# Reading side-chain replacements in a minibinder for an Aha1-like domain

The target is a bacterial Activator of Hsp90 ATPase homologue 1/2-like C-terminal domain-containing protein.

Target sequence: MNQNLIMKKNISIQTSISKVWNALIDPEVIKLYLFGTQAISDWKEGSSIIFTGVWNGKEYKDHGTILKLEKEKMFRYNYWSSFSGVANIPENYSILTFELKPEGNFTSLSLTQENFPNPAAYEHSDVGWNQALNILKENLEK

Starting binder sequence: QDENIKKDQEEFEKFNKKIRKSLNKVLKELFAKKDTKKTKKELKKLLKKVEKEYKKYSKKNKETGTDDYTTDLYYLEDYLRIIQFLLERADK

A model of the two together, with the target as the first chain:
């Protein structure tokens, strides 16, 4: 069966494209909008990317591989969450794509996530990214 | 026994939808910089709802000696982390 669960989010941020790009790849900025999560990567196409932290004494660890890293244009990675409840195999990875475009004094940020393993993973991601993108926008517009 | 697990999964999906709607609403209120005290109060109510749901499924795993609800507990733990982070941000 074809599951066409695709999450799409679009925001316009009143800041430079370089600052939005930095927010996607700077672990200190990522920590602010991903709820304290630490991002660990060599930040090269083909490198692993790990999202980790500790909650109530328990480590959480999500990971994937950077598929595309085009400065100030596109950042794409595949992704498996330890919260997903599905096996850590390639078929169960979703794909996140960030795309940036200049819009005068604003920067357009588009986020797409696709290939969700189940509807619960989609709903969880939808909630999380709504909150994360709002925090990111607030932080960058200060 | 299988019927009970299916019923609990349906209840959790319904709970997930309610939590998603509530968090999206709180996000819109936080983004619009409306009444921060009201937003904080709504987050605290949501935290209590998620904590109650977490205790419910944690008890079921313990009572049955199984891990049938462990995935549900993982999602609830992540919700707890997100809500507490948002509470800290609402204080700023």
């Amino acid at each position: 069966m074809n599951q066409n669960l695709i999450m799409k989010k679009n925001i316009s941020i009143q800041t430079s494209i370089s600052k939005v790009w930095n927010a996607l790849i700077d672990p200190e900025v990522i920590k602010l909008y991903l709820f304290g999560t630490q991002a660990i990567s060599d930040w090269k196409e083909g490198s692993s990317i790990i999202f980790t932290g500790v909650w109530n004494g328990k480590e959480y660890k999500d990971h994937g591989t950077i598929l595309k890293l085009e400065k100030e244009k596109m950042f794409r990675y595949n992704y498996w969450s330890s919260f997903s409840g599905v096996a850590n195999i390639p078929e169960n990875y979703s794909i996140l794509t960030f795309e940036l475009k200049p819009e005068g004094n604003f920067t357009s940020l588009s986020l797409t996530q696709e290939n969700f393993p189940n509807p619960a993973a989609y709903e969880h991601s939808d909630v999380g990214w709504n909150q994360a993108l709002n925090i990111l926008k607030e932080n960058l517009e200060k | 026994q299988d019927e009970n697990i299916k019923k609990d999964q349906e209840e959790f999906e319904k709970f997930n939808k309610k939590i998603r709607k509530s968090l999206n609403k709180v996000l819109k209120e936080l983004f619009a910089k409306k009444d921060t005290k009201k937003t904080k109060k709504e987050l605290k109510k949501l935290l209590k709802k998620v904590e109650k749901e977490y205790k419910k499924y944690s008890k079921k795993n313990k009572e049955t000696g199984t891990d049938d609800y462990t995935t549900d507990l993982y999602y609830l733990e992540d919700y707890l982390r997100i809500i507490q982070f948002l509470l800290e941000r609402a204080d700023k």

Every structure and binding effect described here is computed, and none is measured.

## 1. Phe31Tyr

Phe31, in the binder's first helix, rests against the target's Asn134. How would Phe31Tyr change engagement with the target?

Predicted engagement stays about the same, so the parent sequence is retained. The mutant cannot be placed reliably on the target, leaving the role of the added hydroxyl unknown.

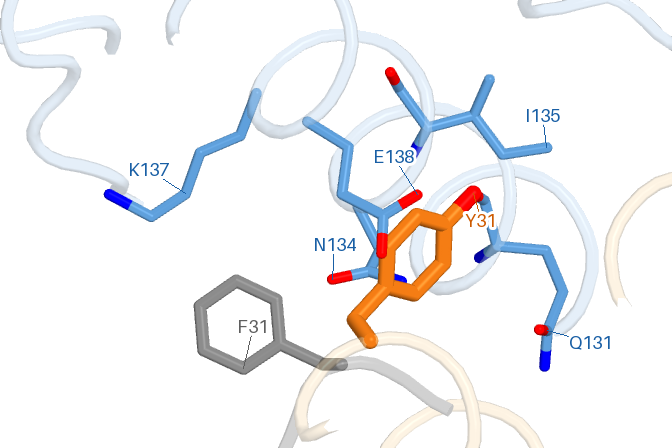
Phe31Tyr overlaid on the parent's pose near target Asn134 and Glu138, with the old side chain gray, the new one orange and target residues blue. Throughout, dashed lines are the polar contacts of just the one model drawn; only those that persist from model to model count as bonds in the text.

## 2. Leu30Val + Tyr74Ser + Glu77Tyr

Binder Leu30 has no steady target contact. In the third helix, Tyr74 leans on target Phe83, while Glu77 touches Trp55 and forms a salt bridge with Lys58. Is this combination affinity-enhancing, affinity-reducing or neutral?

It is predicted to reduce affinity and is dropped. No dependable pose emerges. Losing an aromatic contact or a charge pair could be costly, but no single replacement can be blamed.

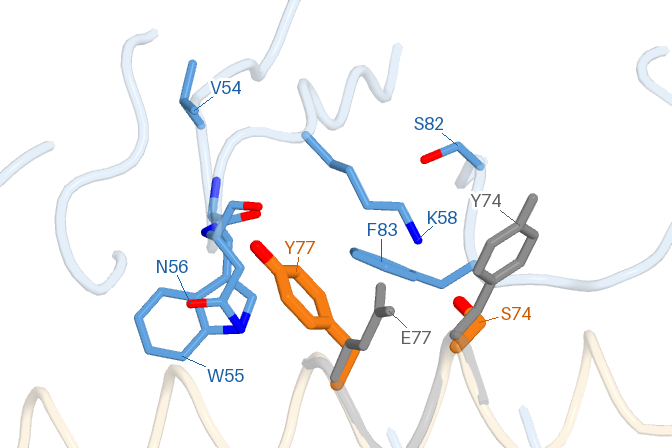
Tyr74Ser and Glu77Tyr overlaid on the parent's pose near target Trp55, Lys58 and Phe83.

## 3. Arg81Asp

Arg81, in the binder's third helix, lies against the target's strand residues Trp55 and Tyr60, and hydrogen-bonds to Tyr60 and the Phe35 backbone. Is Arg81Asp worth making?

Probably not, as binding is predicted to fall, and the parent sequence stays. The pose is uncertain, but a short, negative aspartate presumably cannot cover the rings or donate hydrogen bonds as arginine does.

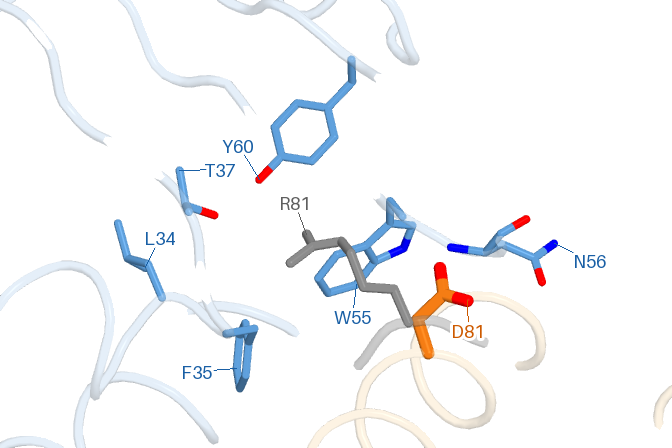
Arg81Asp beside target Phe35, Trp55 and Tyr60.

## 4. Leu27His

Leu27, in the binder's first helix, sits against Gln131 and Asn134 on a target helix. What happens to binding with Leu27His?

Predicted binding improves, and this mutant becomes the parent sequence. His27 touches the same residues, so no new partner explains the gain. A polar ring may suit these amide side chains better than a hydrocarbon does.

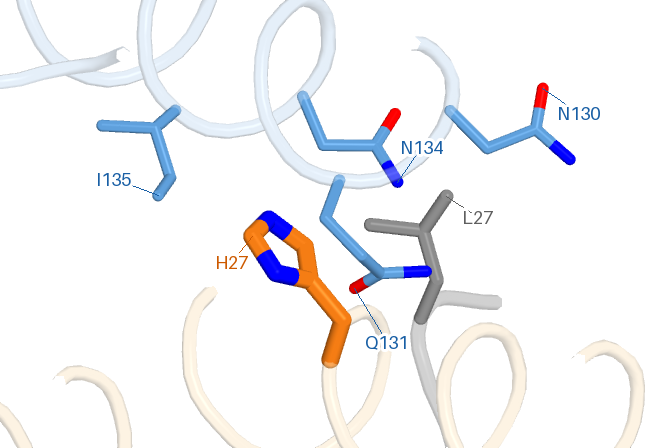
Leu27His beside target Gln131 and Asn134.

## 5. Arg81Val

In the new parent sequence, binder Arg81 still lies across target Trp55 and Tyr60. Does binding drop with Arg81Val?

Yes, predicted binding drops sharply, and the mutant is discarded. Its placement is unreliable. Valine is probably too short to span the aromatic pair, and as a beta-branched residue it also favors helices less.

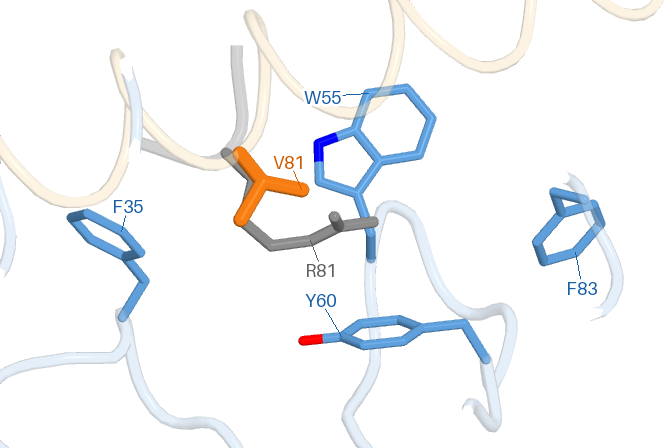
Arg81Val beside target Trp55 and Tyr60.

## 6. Leu80Met

Leu80, in the binder's third helix, also touches target Trp55. Would Leu80Met leave binding unaffected?

No, binding is expected to rise, and Met80 joins His27 in the parent sequence. The partner is still Trp55. Methionine's flexible chain and polarizable sulfur may fit the indole ring more closely than branched leucine can.

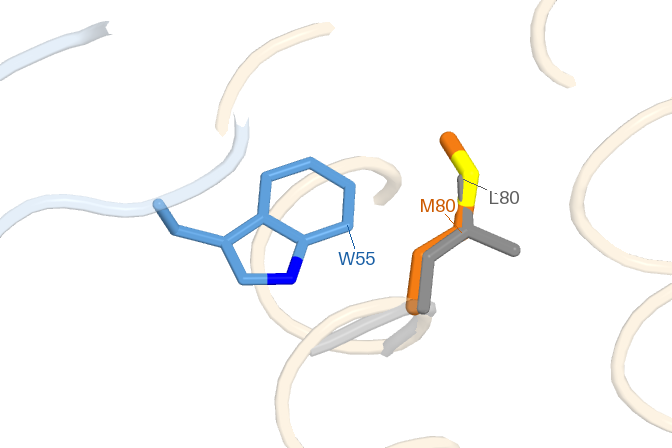
Leu80Met beside target Trp55.

## 7. Glu13Gln + Lys17Leu + Arg81Ile

In the binder's first helix, Glu13 grazes target Pro119 and Lys17 grazes Glu123. Arg81 contacts Trp55 and Tyr60, with hydrogen bonds to Tyr60 and the Phe35 backbone. How would replacing all three change engagement?

Modelled engagement weakens greatly, so none is kept. Gln13 meets Glu123, Leu17 has no steady partner, and binder Gln84 loses contact with Trp55. Ile81 still touches both rings but makes no hydrogen bonds to them or to Phe35. That suggests hydrophobic contact alone is insufficient, although the other replacements may contribute.

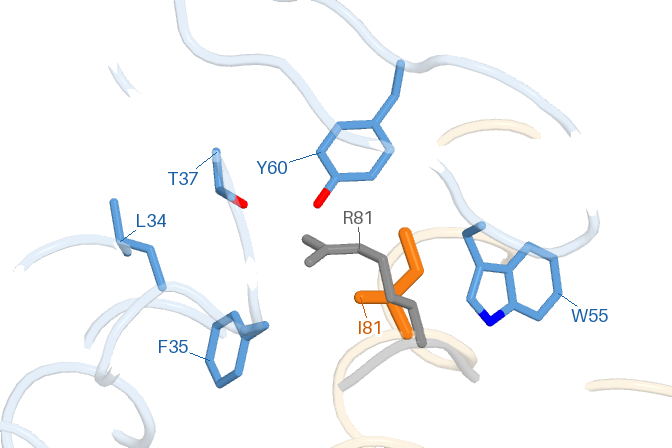
Arg81Ile beside target Phe35, Trp55 and Tyr60.

## 8. Arg81Val

This replacement now meets a parent sequence containing Met80, in which Arg81 has both its ring contacts and its hydrogen bonds to target Tyr60 and Phe35. Is it affinity-enhancing, affinity-reducing or neutral here?

It is strongly affinity-reducing in the prediction, again without a trustworthy pose, and Arg81 stays. The neighboring methionine apparently cannot make up for arginine's reach and polar tip.

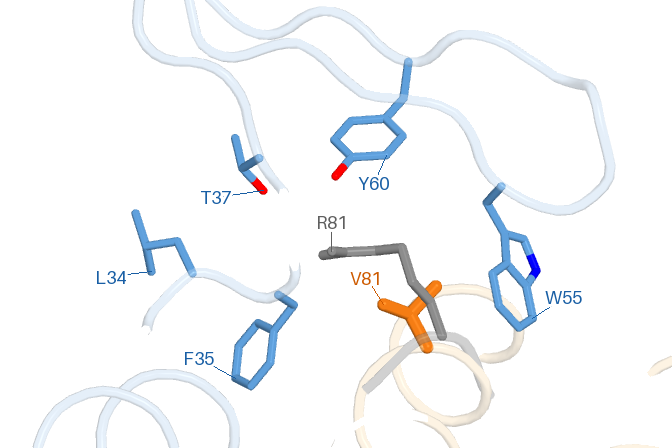
Arg81Val beside target Phe35, Thr37, Trp55 and Tyr60.

## 9. Ile82Trp

Ile82, in the binder's third helix, rests on Phe35 in a target loop. Is Ile82Trp worthwhile?

Probably not, since weaker binding is predicted, and the parent sequence is unchanged. Trp82 reaches Ile135 as well as Phe35, but the binder adopts a different pose. The bulky, rigid ring may fit only by disturbing the rest of the interface.

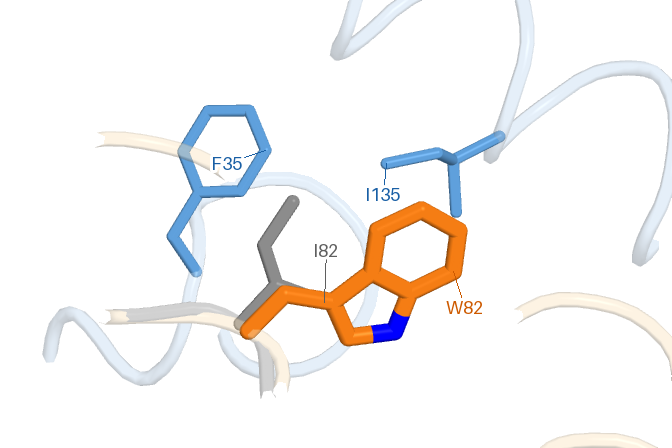
Ile82Trp near target Phe35 and Ile135, with the old binder overlaid on the new pose.

## 10. His27Asn + Phe31Val + Asp78Met

Binder His27 now contacts target Asn134, and Phe31 contacts Glu138. Asp78, in the third helix, touches and hydrogen-bonds to target His124. What happens when all three are replaced?

Predicted binding gets much weaker, and the mutant is set aside. Asn27 touches Asn134 and hydrogen-bonds to Gln131, while Val31 only brushes Asn134. Met78 keeps contact with His124 but loses the hydrogen bond, and binder Asn24 loses its bond to Asn130. These polar losses are plausible causes, though neither is isolated.

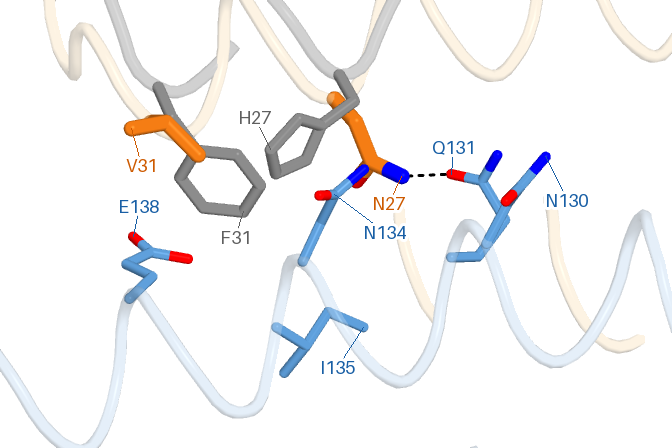
His27Asn and Phe31Val near target Gln131, Asn134 and Glu138.

## 11. Tyr75Ile

Tyr75, in the binder's third helix, covers Ala120, Ala121 and His124 on a target helix. Does binding drop with Tyr75Ile?

Yes, a large drop is predicted, so Tyr75 remains. The mutant has no well-defined pose. Small alanines leave room for a broad ring, and isoleucine probably cannot fill that space while also reaching the histidine.

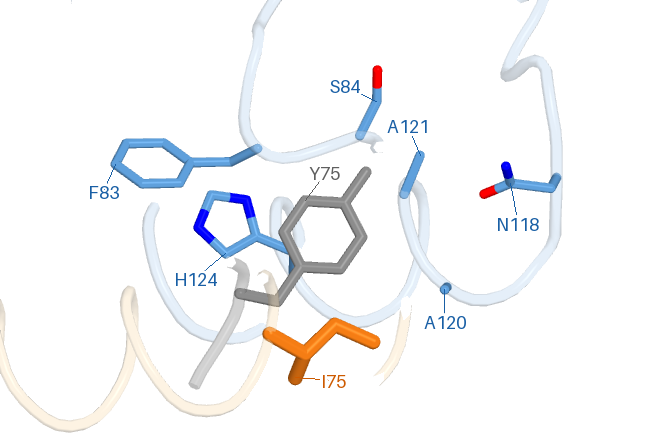
Tyr75Ile beside target Ala120, Ala121 and His124.

## 12. Tyr79Gln

One helical turn along, binder Tyr79 lies against target His124 and Val127. Would Tyr79Gln leave binding unaffected?

Yes, predicted binding is essentially unaffected, and the parent sequence stands. Gln79 only skims Val127. Elsewhere, binder Phe85 gains contact with Gly36, and binder Arg89 is no longer close to the target's similarly charged Lys142. These shifts may offset the loss, or this ring may simply contribute little.

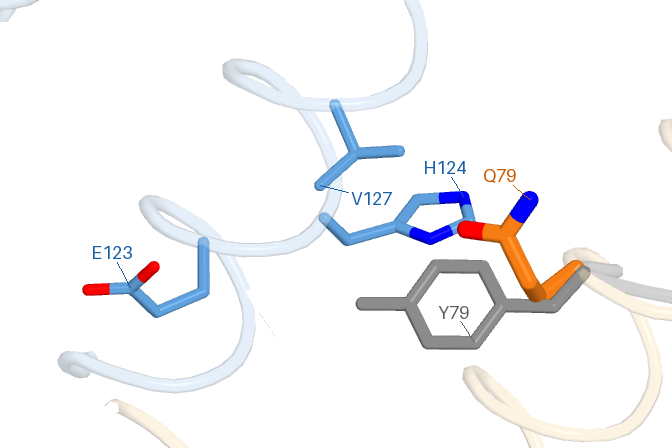
Tyr79Gln beside target His124 and Val127.

## 13. Arg81Tyr

Binder Arg81 bridges the target's Phe35 backbone and the rings of Trp55 and Tyr60. How would Arg81Tyr change engagement?

Computed engagement weakens greatly, and the replacement is rejected. No reliable pose is found. Tyrosine offers a flat surface and a hydroxyl, but probably cannot reproduce arginine's flexible reach, positive charge and hydrogen-bond geometry.

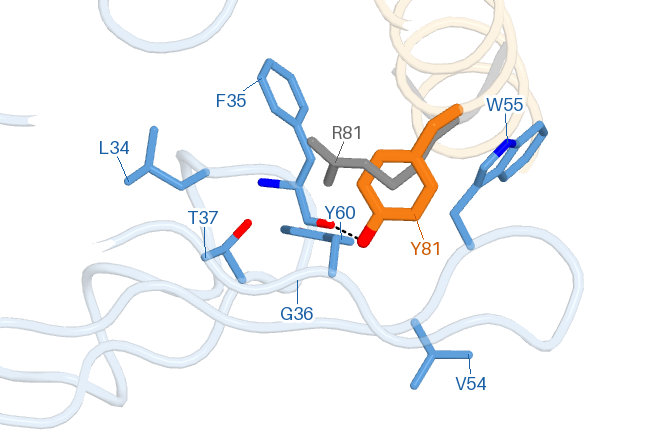
Arg81Tyr beside target Phe35, Trp55 and Tyr60.

## 14. Phe31Val + Tyr74Asn + Ile82Met

Binder Phe31 touches target Glu138, Tyr74 touches Phe83, and Ile82 touches Phe35. Is this combination affinity-enhancing, affinity-reducing or neutral?

It is predicted to enhance affinity, and all three replacements enter the parent sequence. Val31 just brushes Asn134, Asn74 stays against Phe83, and Met82 reaches Gly128 as well as Phe35. Binder Asn16 and Gln84 lose their contacts with Glu123 and Trp55, respectively.

Methionine may adapt to a space that tryptophan fits poorly, but the credit belongs to the group. Phe31Val also appears in mutant 10, with the opposite outcome, so its own effect is unresolved.

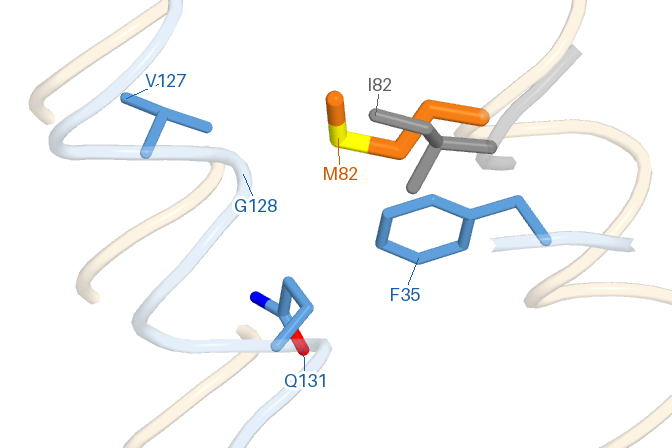
Ile82Met beside target Phe35 and Gly128.

## 15. Lys33Tyr

Lys33, in the binder's first helix, makes only glancing contact with target Glu138. Is Lys33Tyr worth making?

Probably not, because binding is predicted to fall steeply, and Lys33 is retained. Tyr33 has no steady target contact. Attraction to the glutamate may be lost, but the contacts do not explain so large an effect.

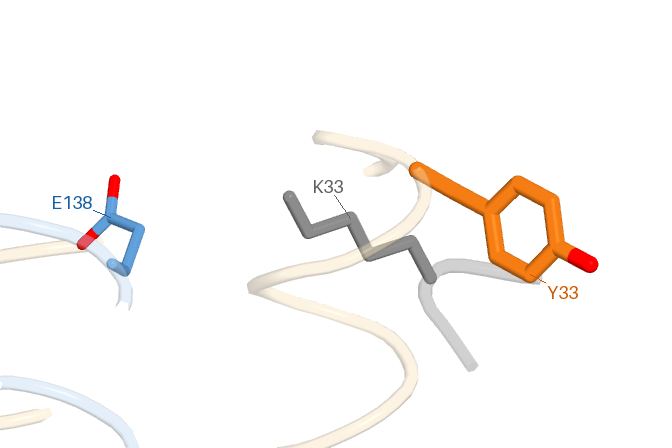
Lys33Tyr near target Glu138.

## 16. Asp72Glu

Asp72, in the binder's third helix, has no steady partner on the target. What happens to binding with Asp72Glu?

It improves in the prediction, and Glu72 is carried forward. The longer side chain only grazes Ala120, but contacts shift along the binder's first helix. Phe12 meets Ala120, and Glu13 and Asn16 meet Glu123, while Arg20 loses contact with Val127 and Leu23 loses a backbone hydrogen bond to Gln131. Glutamate favors helices more than aspartate does, so the benefit may be indirect.

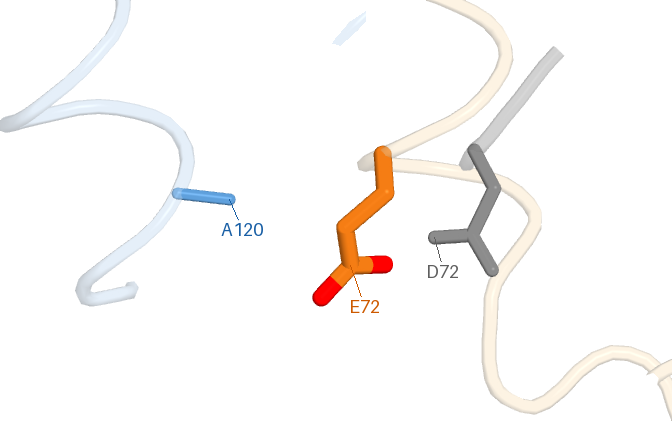
Asp72Glu near target Ala120.

## What this target wants from a binder

Mutant 16 is the best overall, carrying Leu27His + Phe31Val + Asp72Glu + Tyr74Asn + Leu80Met + Ile82Met. Its predicted binding is far better than the starting design's, and its interface is modelled with confidence.

Final binder sequence: QDENIKKDQEEFEKFNKKIRKSLNKVHKELVAKKDTKKTKKELKKLLKKVEKEYKKYSKKNKETGTDDYTTELNYLEDYMRMIQFLLERADK

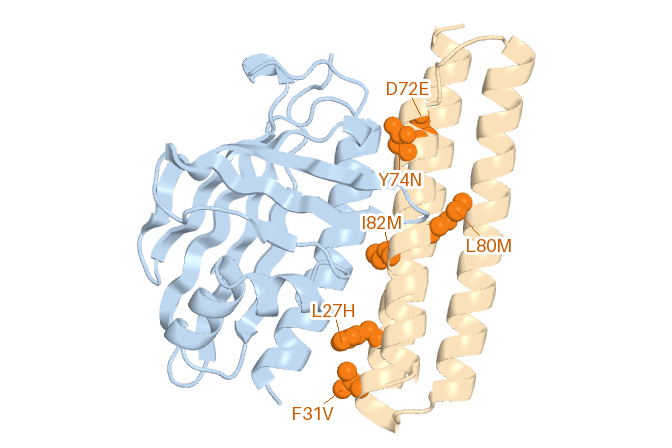
The final complex, with the target pale blue, the binder pale orange and side chains that differ from the start as orange spheres.

The predictions most clearly favor keeping binder Arg81, which combines contact with target Trp55 and Tyr60 with hydrogen bonds to Tyr60 and the Phe35 backbone. They also favor a broad ring at binder position 75, over target Ala120, Ala121 and His124.

Around these anchors, flexible hydrophobic side chains appear suitable: Met80 against target Trp55 and, tested only in combination, Met82 against Phe35. Binder Asp78 hydrogen-bonds to target His124, and binder Asn74 to the Phe83 backbone, though neither is tested alone. Glutamate is preferred to aspartate at binder position 72, while position 79 tolerates glutamine.

The binder's first helix meets a more polar surface, where the predictions favor His27 beside target Asn134. In the final model, binder Asn24 hydrogen-bonds to Asn130 and Asn134, and binder Arg20 forms a salt bridge with Asp126.

The predictions argue against replacing binder Arg81, putting isoleucine at 75, placing tryptophan at 82 or exchanging Lys33 for tyrosine. That last case cautions that even a residue with little target contact can matter.